Fitting a nanobody to an envelope stress response protein

How does a binder grip a surface crowded with charged and polar side chains, which water already solvates well? It must replace the hydrogen bonds it displaces and find nonpolar patches to pack against. That is the problem posed by this Asp23/Gls24 family envelope stress response protein from Lacticaseibacillus.

Target sequence, possibly a single domain: MTEHNLHFDDHVLEKIVALTAQEIPGVYRLEGNLITNVADKLRKTPNQTKGVAIDMPDDDHVQVTLDAILHYGQAAQDVFAEVTEAITERVLELTGLTVDKIDMTVKDMLTDAEIAEQENKDRDQTDAKADPKAEKTAPAMA

Starting nanobody: QVQLQESGGGLVQAGGSLRLSCAASGSISSRSIMGWYRQAPGKQREFVAISVGSASNVAGSVKGRFTISRDNAKNTVYLQMNSLEPEDTAVYYCNVRVGGLEYWGQGTQVTVSA

Residues are numbered sequentially along each chain, without antibody numbering. All structures here are computed, and every gain or loss in binding is a prediction that has not been measured.

At the start, the nanobody's CDR2 loop lies along a target helix, from Asp112 to Asn120. CDR1 meets the target's Tyr28, His71 and Gln74, CDR3 reaches Gln22, Glu23, Glu119 and Arg123, and the framework touches Arg123 and Asp124. Every swap is in the nanobody, and each mutant is made from and compared with the running best, initially the starting design.

Q: What do Ala55Asp in CDR2 and Leu101Trp in CDR3 do together?

A: They are expected to hurt. Ala55 rests on the target's Asp112 and Ala113, and Leu101 on Gln22 and Glu23, but the mutant has no reliable pose. A carboxylate beside Asp112 may be repelled, though the bulky tryptophan could also be responsible.

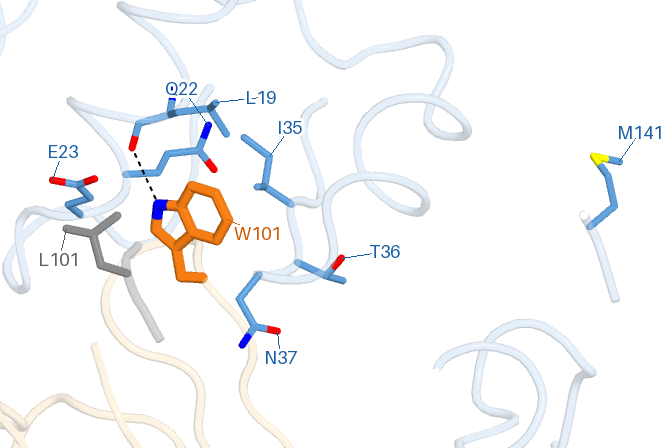
Leu101Trp near the target's Gln22 and Glu23, with the old side chain gray, the new one orange and target residues blue. Dashes in these pictures mark polar contacts in a single prediction; the description keeps to bonds found in a majority of the models.

Q: How does CDR2 take Val52His with Asn57Ser?

A: The mutant is a poorer predicted binder. Val52 packs against the target's Asp112, Ile115 and Ala116, while Asn57 hydrogen-bonds to Glu117 and touches Asn120. With no dependable placement afterward, either lost packing or a lost hydrogen bond could be the cause.

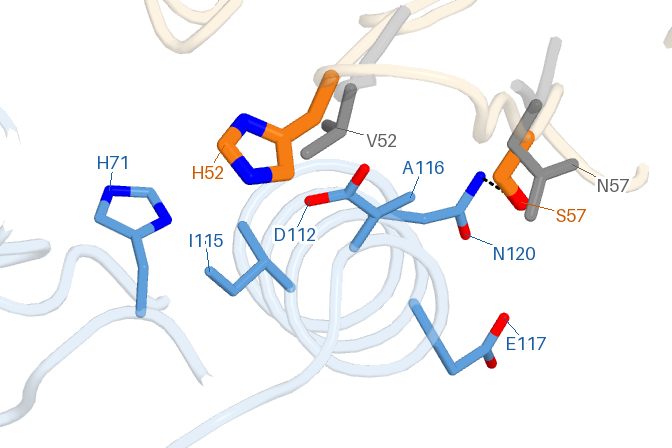
Val52His and Asn57Ser with the target's Asp112, Ile115, Ala116, Glu117 and Asn120.

Q: What about Ile50Lys alone, in CDR2?

A: The modelled interaction gets far weaker. Ile50 lies against the target's Glu119, so lysine might seem a natural partner, yet no convincing pose emerges. Burying a charge, with the target's Arg123 nearby, may cost more than a salt bridge could repay.

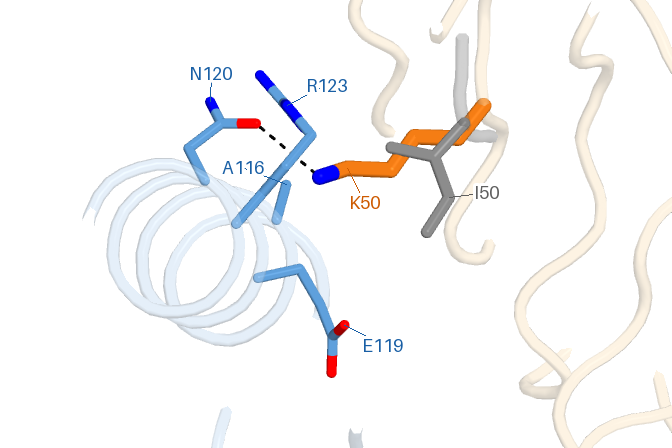
Ile50Lys beside the target's Ala116, Glu119, Asn120 and Arg123.

Q: How do Ser29Ile in CDR1 and Gly99Val in CDR3 fare?

A: The pair is far inferior by the score. Ser29 grazes the target's Pro25, and Gly99 skims Gln22, Pro25, Tyr28 and their neighbors. The mutant cannot be placed with confidence. Branching close to the backbone may strain either loop.

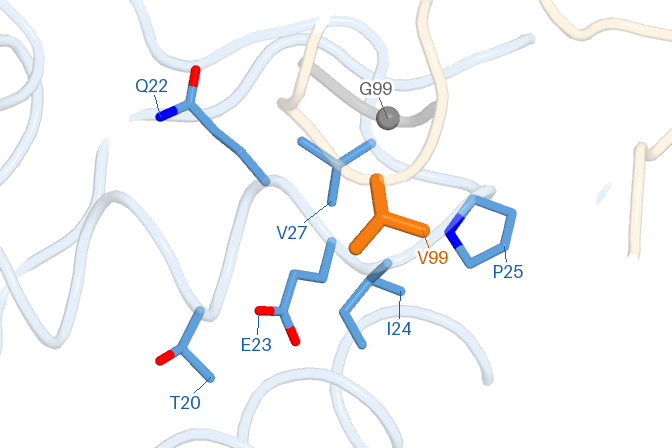
Gly99Val laid onto the earlier pose, near the target's Gln22, Glu23, Pro25 and Val27.

Q: And Gly99Lys by itself?

A: Predicted binding is about unchanged, so the running best stays. Lys99 packs on the target's Glu23 and the pose shifts. The binder's Ile33 and Ile50 gain contacts with Glu119 and Arg123, respectively, but its Gly100 loses a backbone hydrogen bond to Gln22, and Tyr37 and Leu101 lose some packing. These changes seem to cancel.

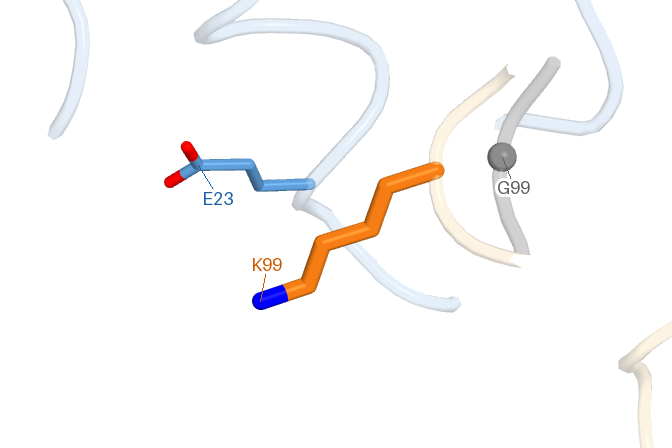
Gly99Lys by the target's Glu23, with the old binder laid onto the new pose.

Q: What follows from Val52Glu in CDR2?

A: It is expected to hurt badly. Valine covers the target's Ile115 and Ala116 next to Asp112, and with glutamate no trustworthy pose remains. An acid probably suits neither the nonpolar patch nor its negative neighbor.

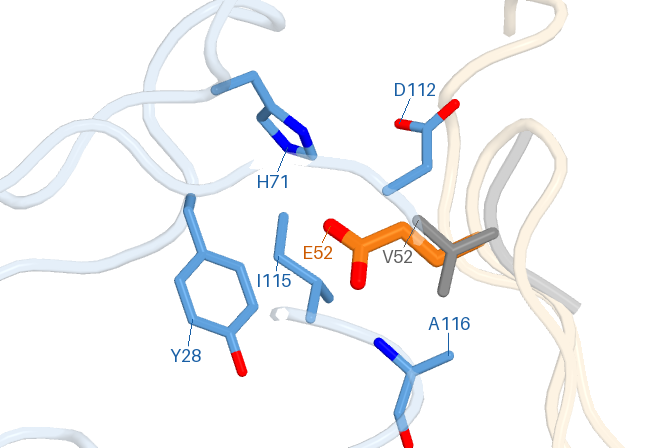
Val52Glu laid onto the earlier pose, facing the target's Asp112, Ile115 and Ala116.

Q: What happens with Ala55Leu in CDR2 and Glu102Asp in CDR3?

A: The modelled interaction weakens. Leu55 keeps alanine's contacts with the target's Asp112 and Ala113, but Asp102 loses glutamate's salt bridge to Arg123, perhaps for lack of reach. The pose shifts too, bringing some CDR1 packing while the binder's Phe47 and Asn57 slip off Asn120.

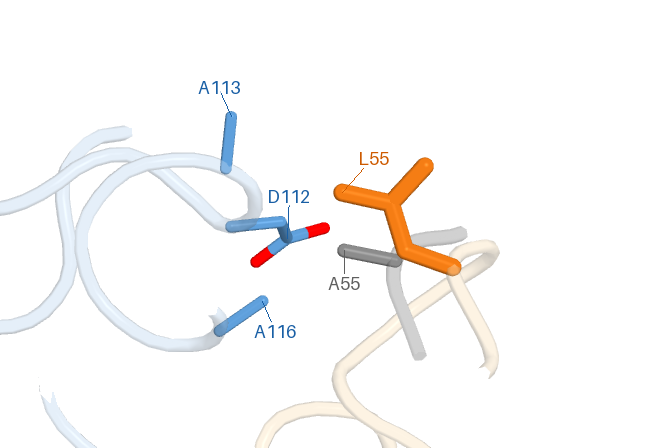
Ala55Leu against the target's Asp112, Ala113 and Ala116.

Q: How do the CDR2 swaps Ile50Tyr and Gly53Asn compare?

A: They make a much poorer predicted binder. Ile50 sits on the target's Glu119 and Gly53 brushes Asp112, while the mutant's placement is uncertain. Both swaps add bulk near the helix, so crowding is plausible.

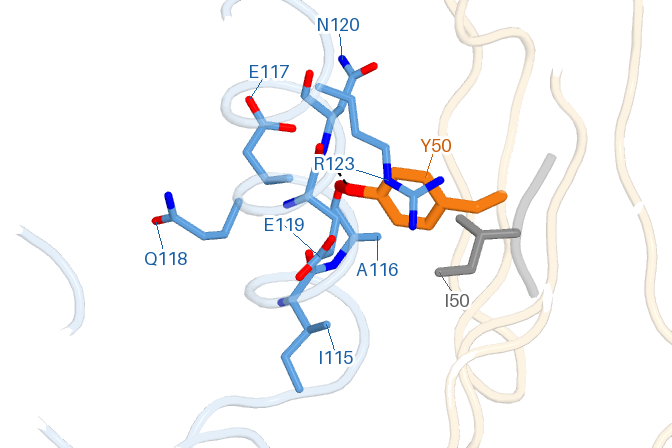
Ile50Tyr among the target's Ala116, Glu119, Asn120 and Arg123.

Q: What is the effect of Ser56Met in CDR2 with Gly100Val in CDR3?

A: This mutant is inferior by the score. Ser56 hardly reaches the target's Ala116, whereas Gly100 hydrogen-bonds to Gln22, backbone to backbone. Valine may disfavor the shape that bond needs, but there is no firm pose to check, and methionine could share the blame.

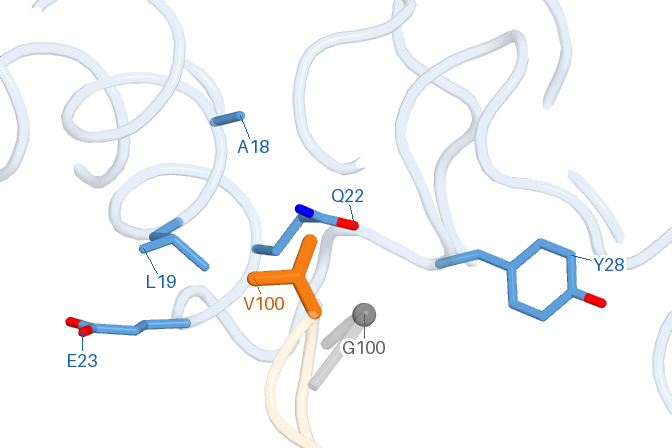
Gly100Val laid onto the earlier pose, near the target's Leu19, Gln22 and Glu23.

Q: What does Ile50Val do in CDR2?

A: The modelled interaction gets stronger, and this mutant becomes the running best. Val50 keeps the target's Glu119 and adds Ala116, which the binder's Asn57 now touches too, although Leu101 leaves Gln22. Removing one carbon apparently lets CDR2 settle against the helix while position 50 stays nonpolar.

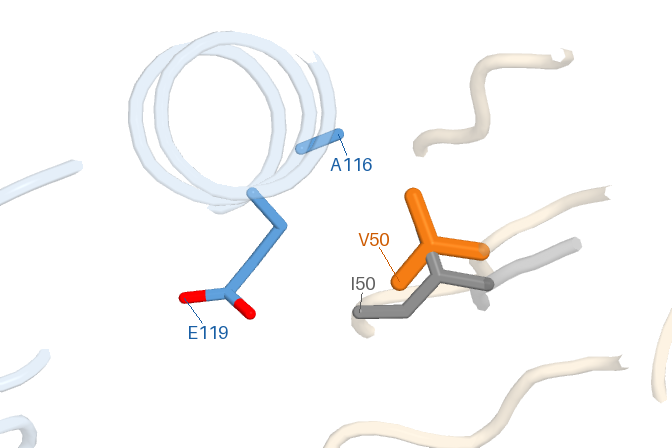
Ile50Val with the target's Ala116 and Glu119.

Q: What comes of Arg31Leu in CDR1 with Leu101Arg in CDR3?

A: The pair is expected to help, and both are carried forward. In the preceding design Arg31 only skims the target's His71, Tyr72 and Gly73, whereas Leu31 packs on Pro25, His71 and Gln74. Arg101 has less contact with Glu23 than leucine did. The binder's Val98 also gains Pro25, and its Arg97 is no longer close to the target's Arg29. Leucine's packing is a plausible cause, but neither swap is tested alone.

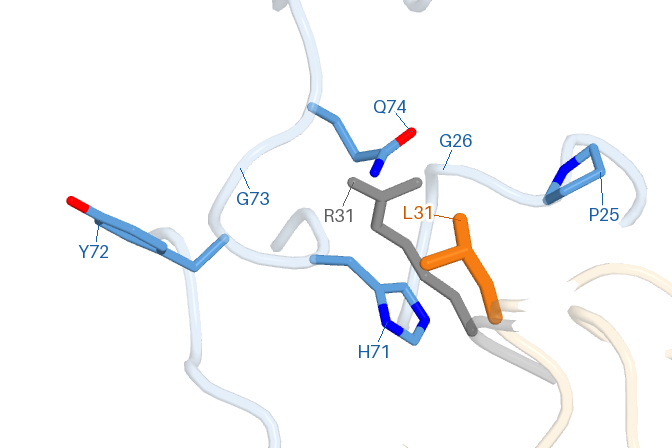
Arg31Leu beside the target's Pro25, His71 and Gln74.

Q: How about Ile33Val in CDR1 with Ser54Lys in CDR2?

A: The mutant is far inferior by the score. Val33 keeps the target's Glu119 but loses Tyr28 and Ile115, and Lys54, like serine, merely grazes Asp112. Backbone hydrogen bonds from the binder's Val58 and Gly60 to Asn120 and Asp124 also vanish. Isoleucine's extra carbon may fill useful space, though lysine's part is unresolved.

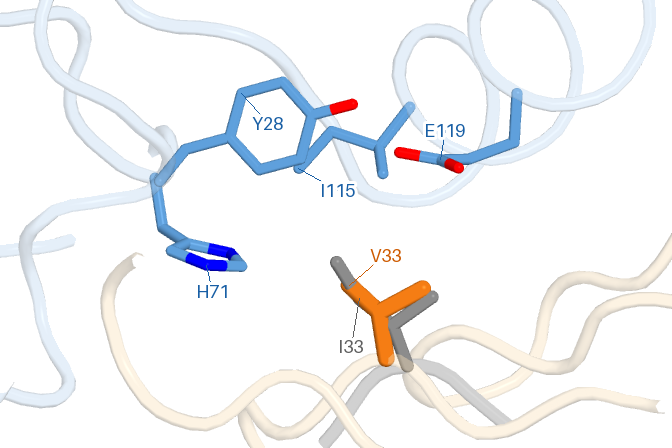
Ile33Val with the target's Tyr28, Ile115 and Glu119.

Q: What do Val98Gln and Gly99Phe do in CDR3?

A: They give a better predicted binder, which becomes the running best. Gln98 gives up valine's contact with the target's Pro25, and the binder's Leu31 leaves it too. Phe99 now packs on Pro25 and Glu23, where glycine only brushed Gln22 and Val27. Aromatic rings pair well with proline, which may explain the gain, though glutamine could contribute.

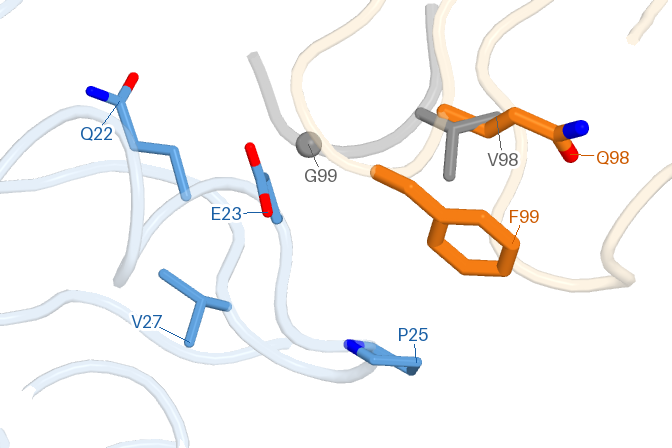
Val98Gln and Gly99Phe near the target's Gln22, Glu23, Pro25 and Val27.

Q: How does Arg97Lys in CDR3 fare?

A: It is expected to hurt. Lysine keeps the salt bridge to the target's Glu119 and avoids arginine's close approach to Arg123, but the binder's Phe47 and Gly60 lose hold of Asp124. Charge alone seems insufficient, and arginine's shape may help position the framework.

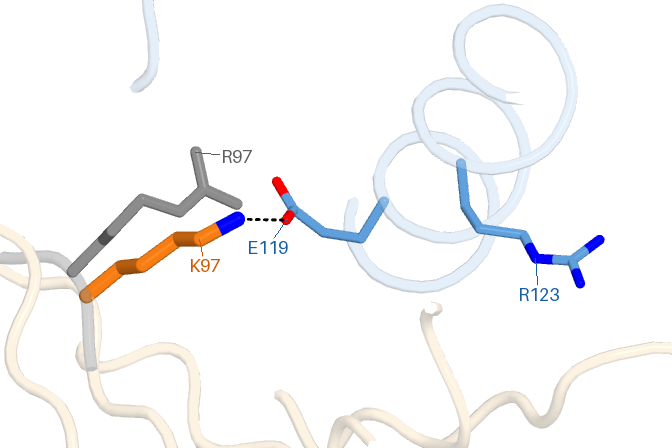
Arg97Lys with the target's Glu119 and Arg123.

Q: And Leu31Arg in CDR1 together with Arg97Gly in CDR3?

A: The modelled interaction becomes much weaker. Arg31 keeps the target's His71 but loses Gln74, Gly97 forfeits the Glu119 salt bridge, and the pose shifts. Both losses may matter, and glycine could also loosen the loop.

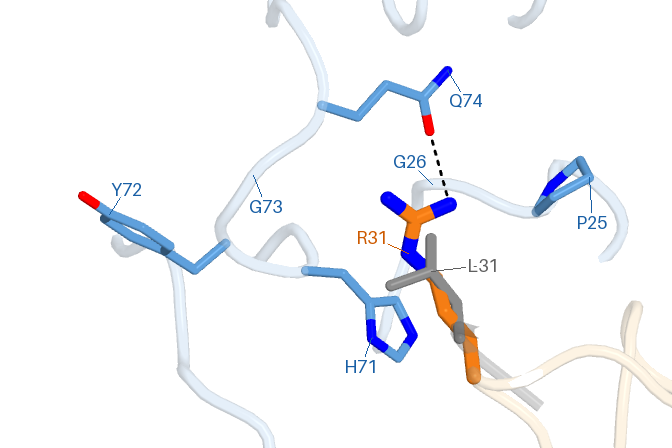
Leu31Arg near the target's Pro25, His71 and Gln74.

Q: What results from Val50Ile in CDR2 with Phe99Lys in CDR3?

A: The result is a poorer predicted binder. Ile50 touches the target's Ala116 and Glu119 just as valine does, while Lys99 keeps Pro25 but loses Glu23. The binder's Leu31 regains Pro25. The outcome fits valine's earlier advantage, so it cannot be pinned on losing the ring.

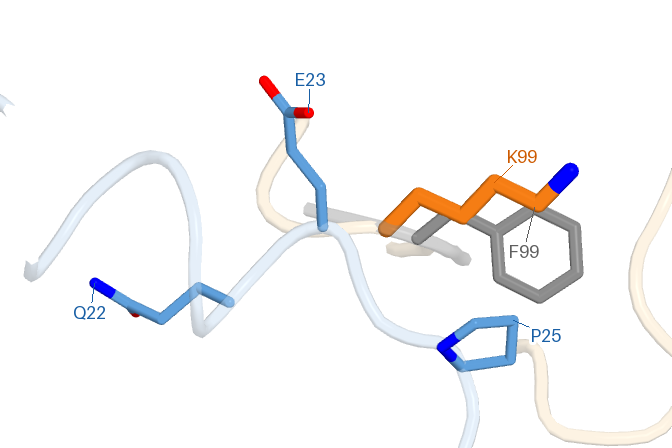
Phe99Lys beside the target's Gln22, Glu23 and Pro25.

Q: What does Asn57Ser do alone in CDR2?

A: It is about level by the score and is not kept. Serine preserves asparagine's present contacts, packing on the target's Ala116 and Asn120 and hydrogen-bonding to the latter. New framework contacts with the target's Lys129, Ala140 and Met141 bring no clear gain. This hints that histidine caused the earlier Val52His and Asn57Ser setback, though the background differs.

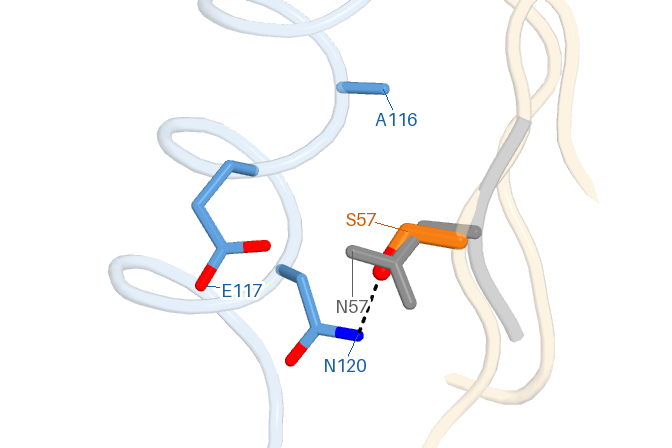
Asn57Ser with the target's Ala116, Glu117 and Asn120.

Q: How does CDR2 respond to Val50Ser with Ala55Trp?

A: The pair is expected to hurt greatly. Ser50 abandons the target's Ala116 and Glu119 and scarcely touches Arg123, while Trp55 keeps Asp112 and Ala113. In the shifted pose, the binder's Ile33 leaves Tyr28 and its Tyr37 loses a hydrogen bond to Arg123. Serine may be too small and polar, or tryptophan may push the loop aside.

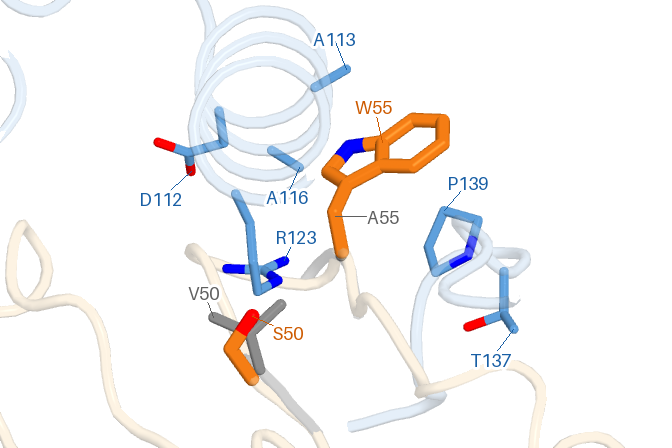
Val50Ser and Ala55Trp near the target's Asp112, Ala113, Ala116 and Arg123, with the old binder laid onto the new pose.

The overall best carries Arg31Leu, Ile50Val, Val98Gln, Gly99Phe and Leu101Arg. It is a far better predicted binder than the start, with a confidently modelled interface.

Final nanobody: QVQLQESGGGLVQAGGSLRLSCAASGSISSLSIMGWYRQAPGKQREFVAVSVGSASNVAGSVKGRFTISRDNAKNTVYLQMNSLEPEDTAVYYCNVRQFGREYWGQGTQVTVSA

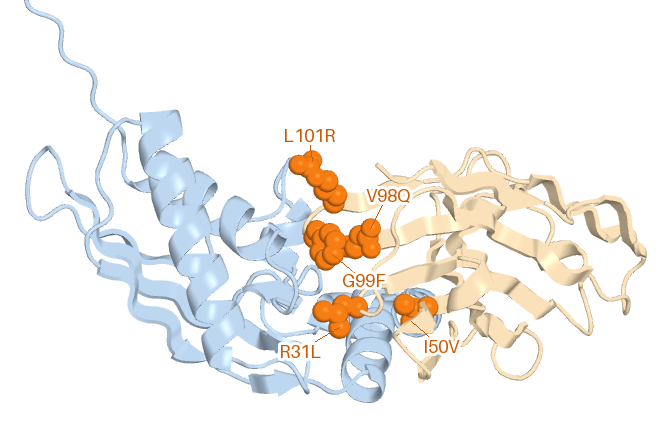
The final complex, with the target pale blue, the binder pale orange and side chains that differ from the start as orange spheres.

What does this target want? Along its Asp112 to Asn120 helix, the predictions favor compact nonpolar side chains: valine at binder positions 50 and 52 and, less certainly, alanine at 55. Asparagine or serine serves at 57. Arg97 is preferred over lysine opposite the target's Glu119, while the framework's Tyr37, Phe47 and Gly60 hold the stretch around Arg123 and Asp124.

On evidence from paired swaps, the predictions also favor the binder's Leu31 against His71 and Gln74, Ile33 against Tyr28, Phe99 against Glu23 and Pro25, and Gly100 for its backbone bond to Gln22. They argue against lysine at 50, glutamate at 52 and, more tentatively, extra bulk in CDR2 or a shorter acid at 102.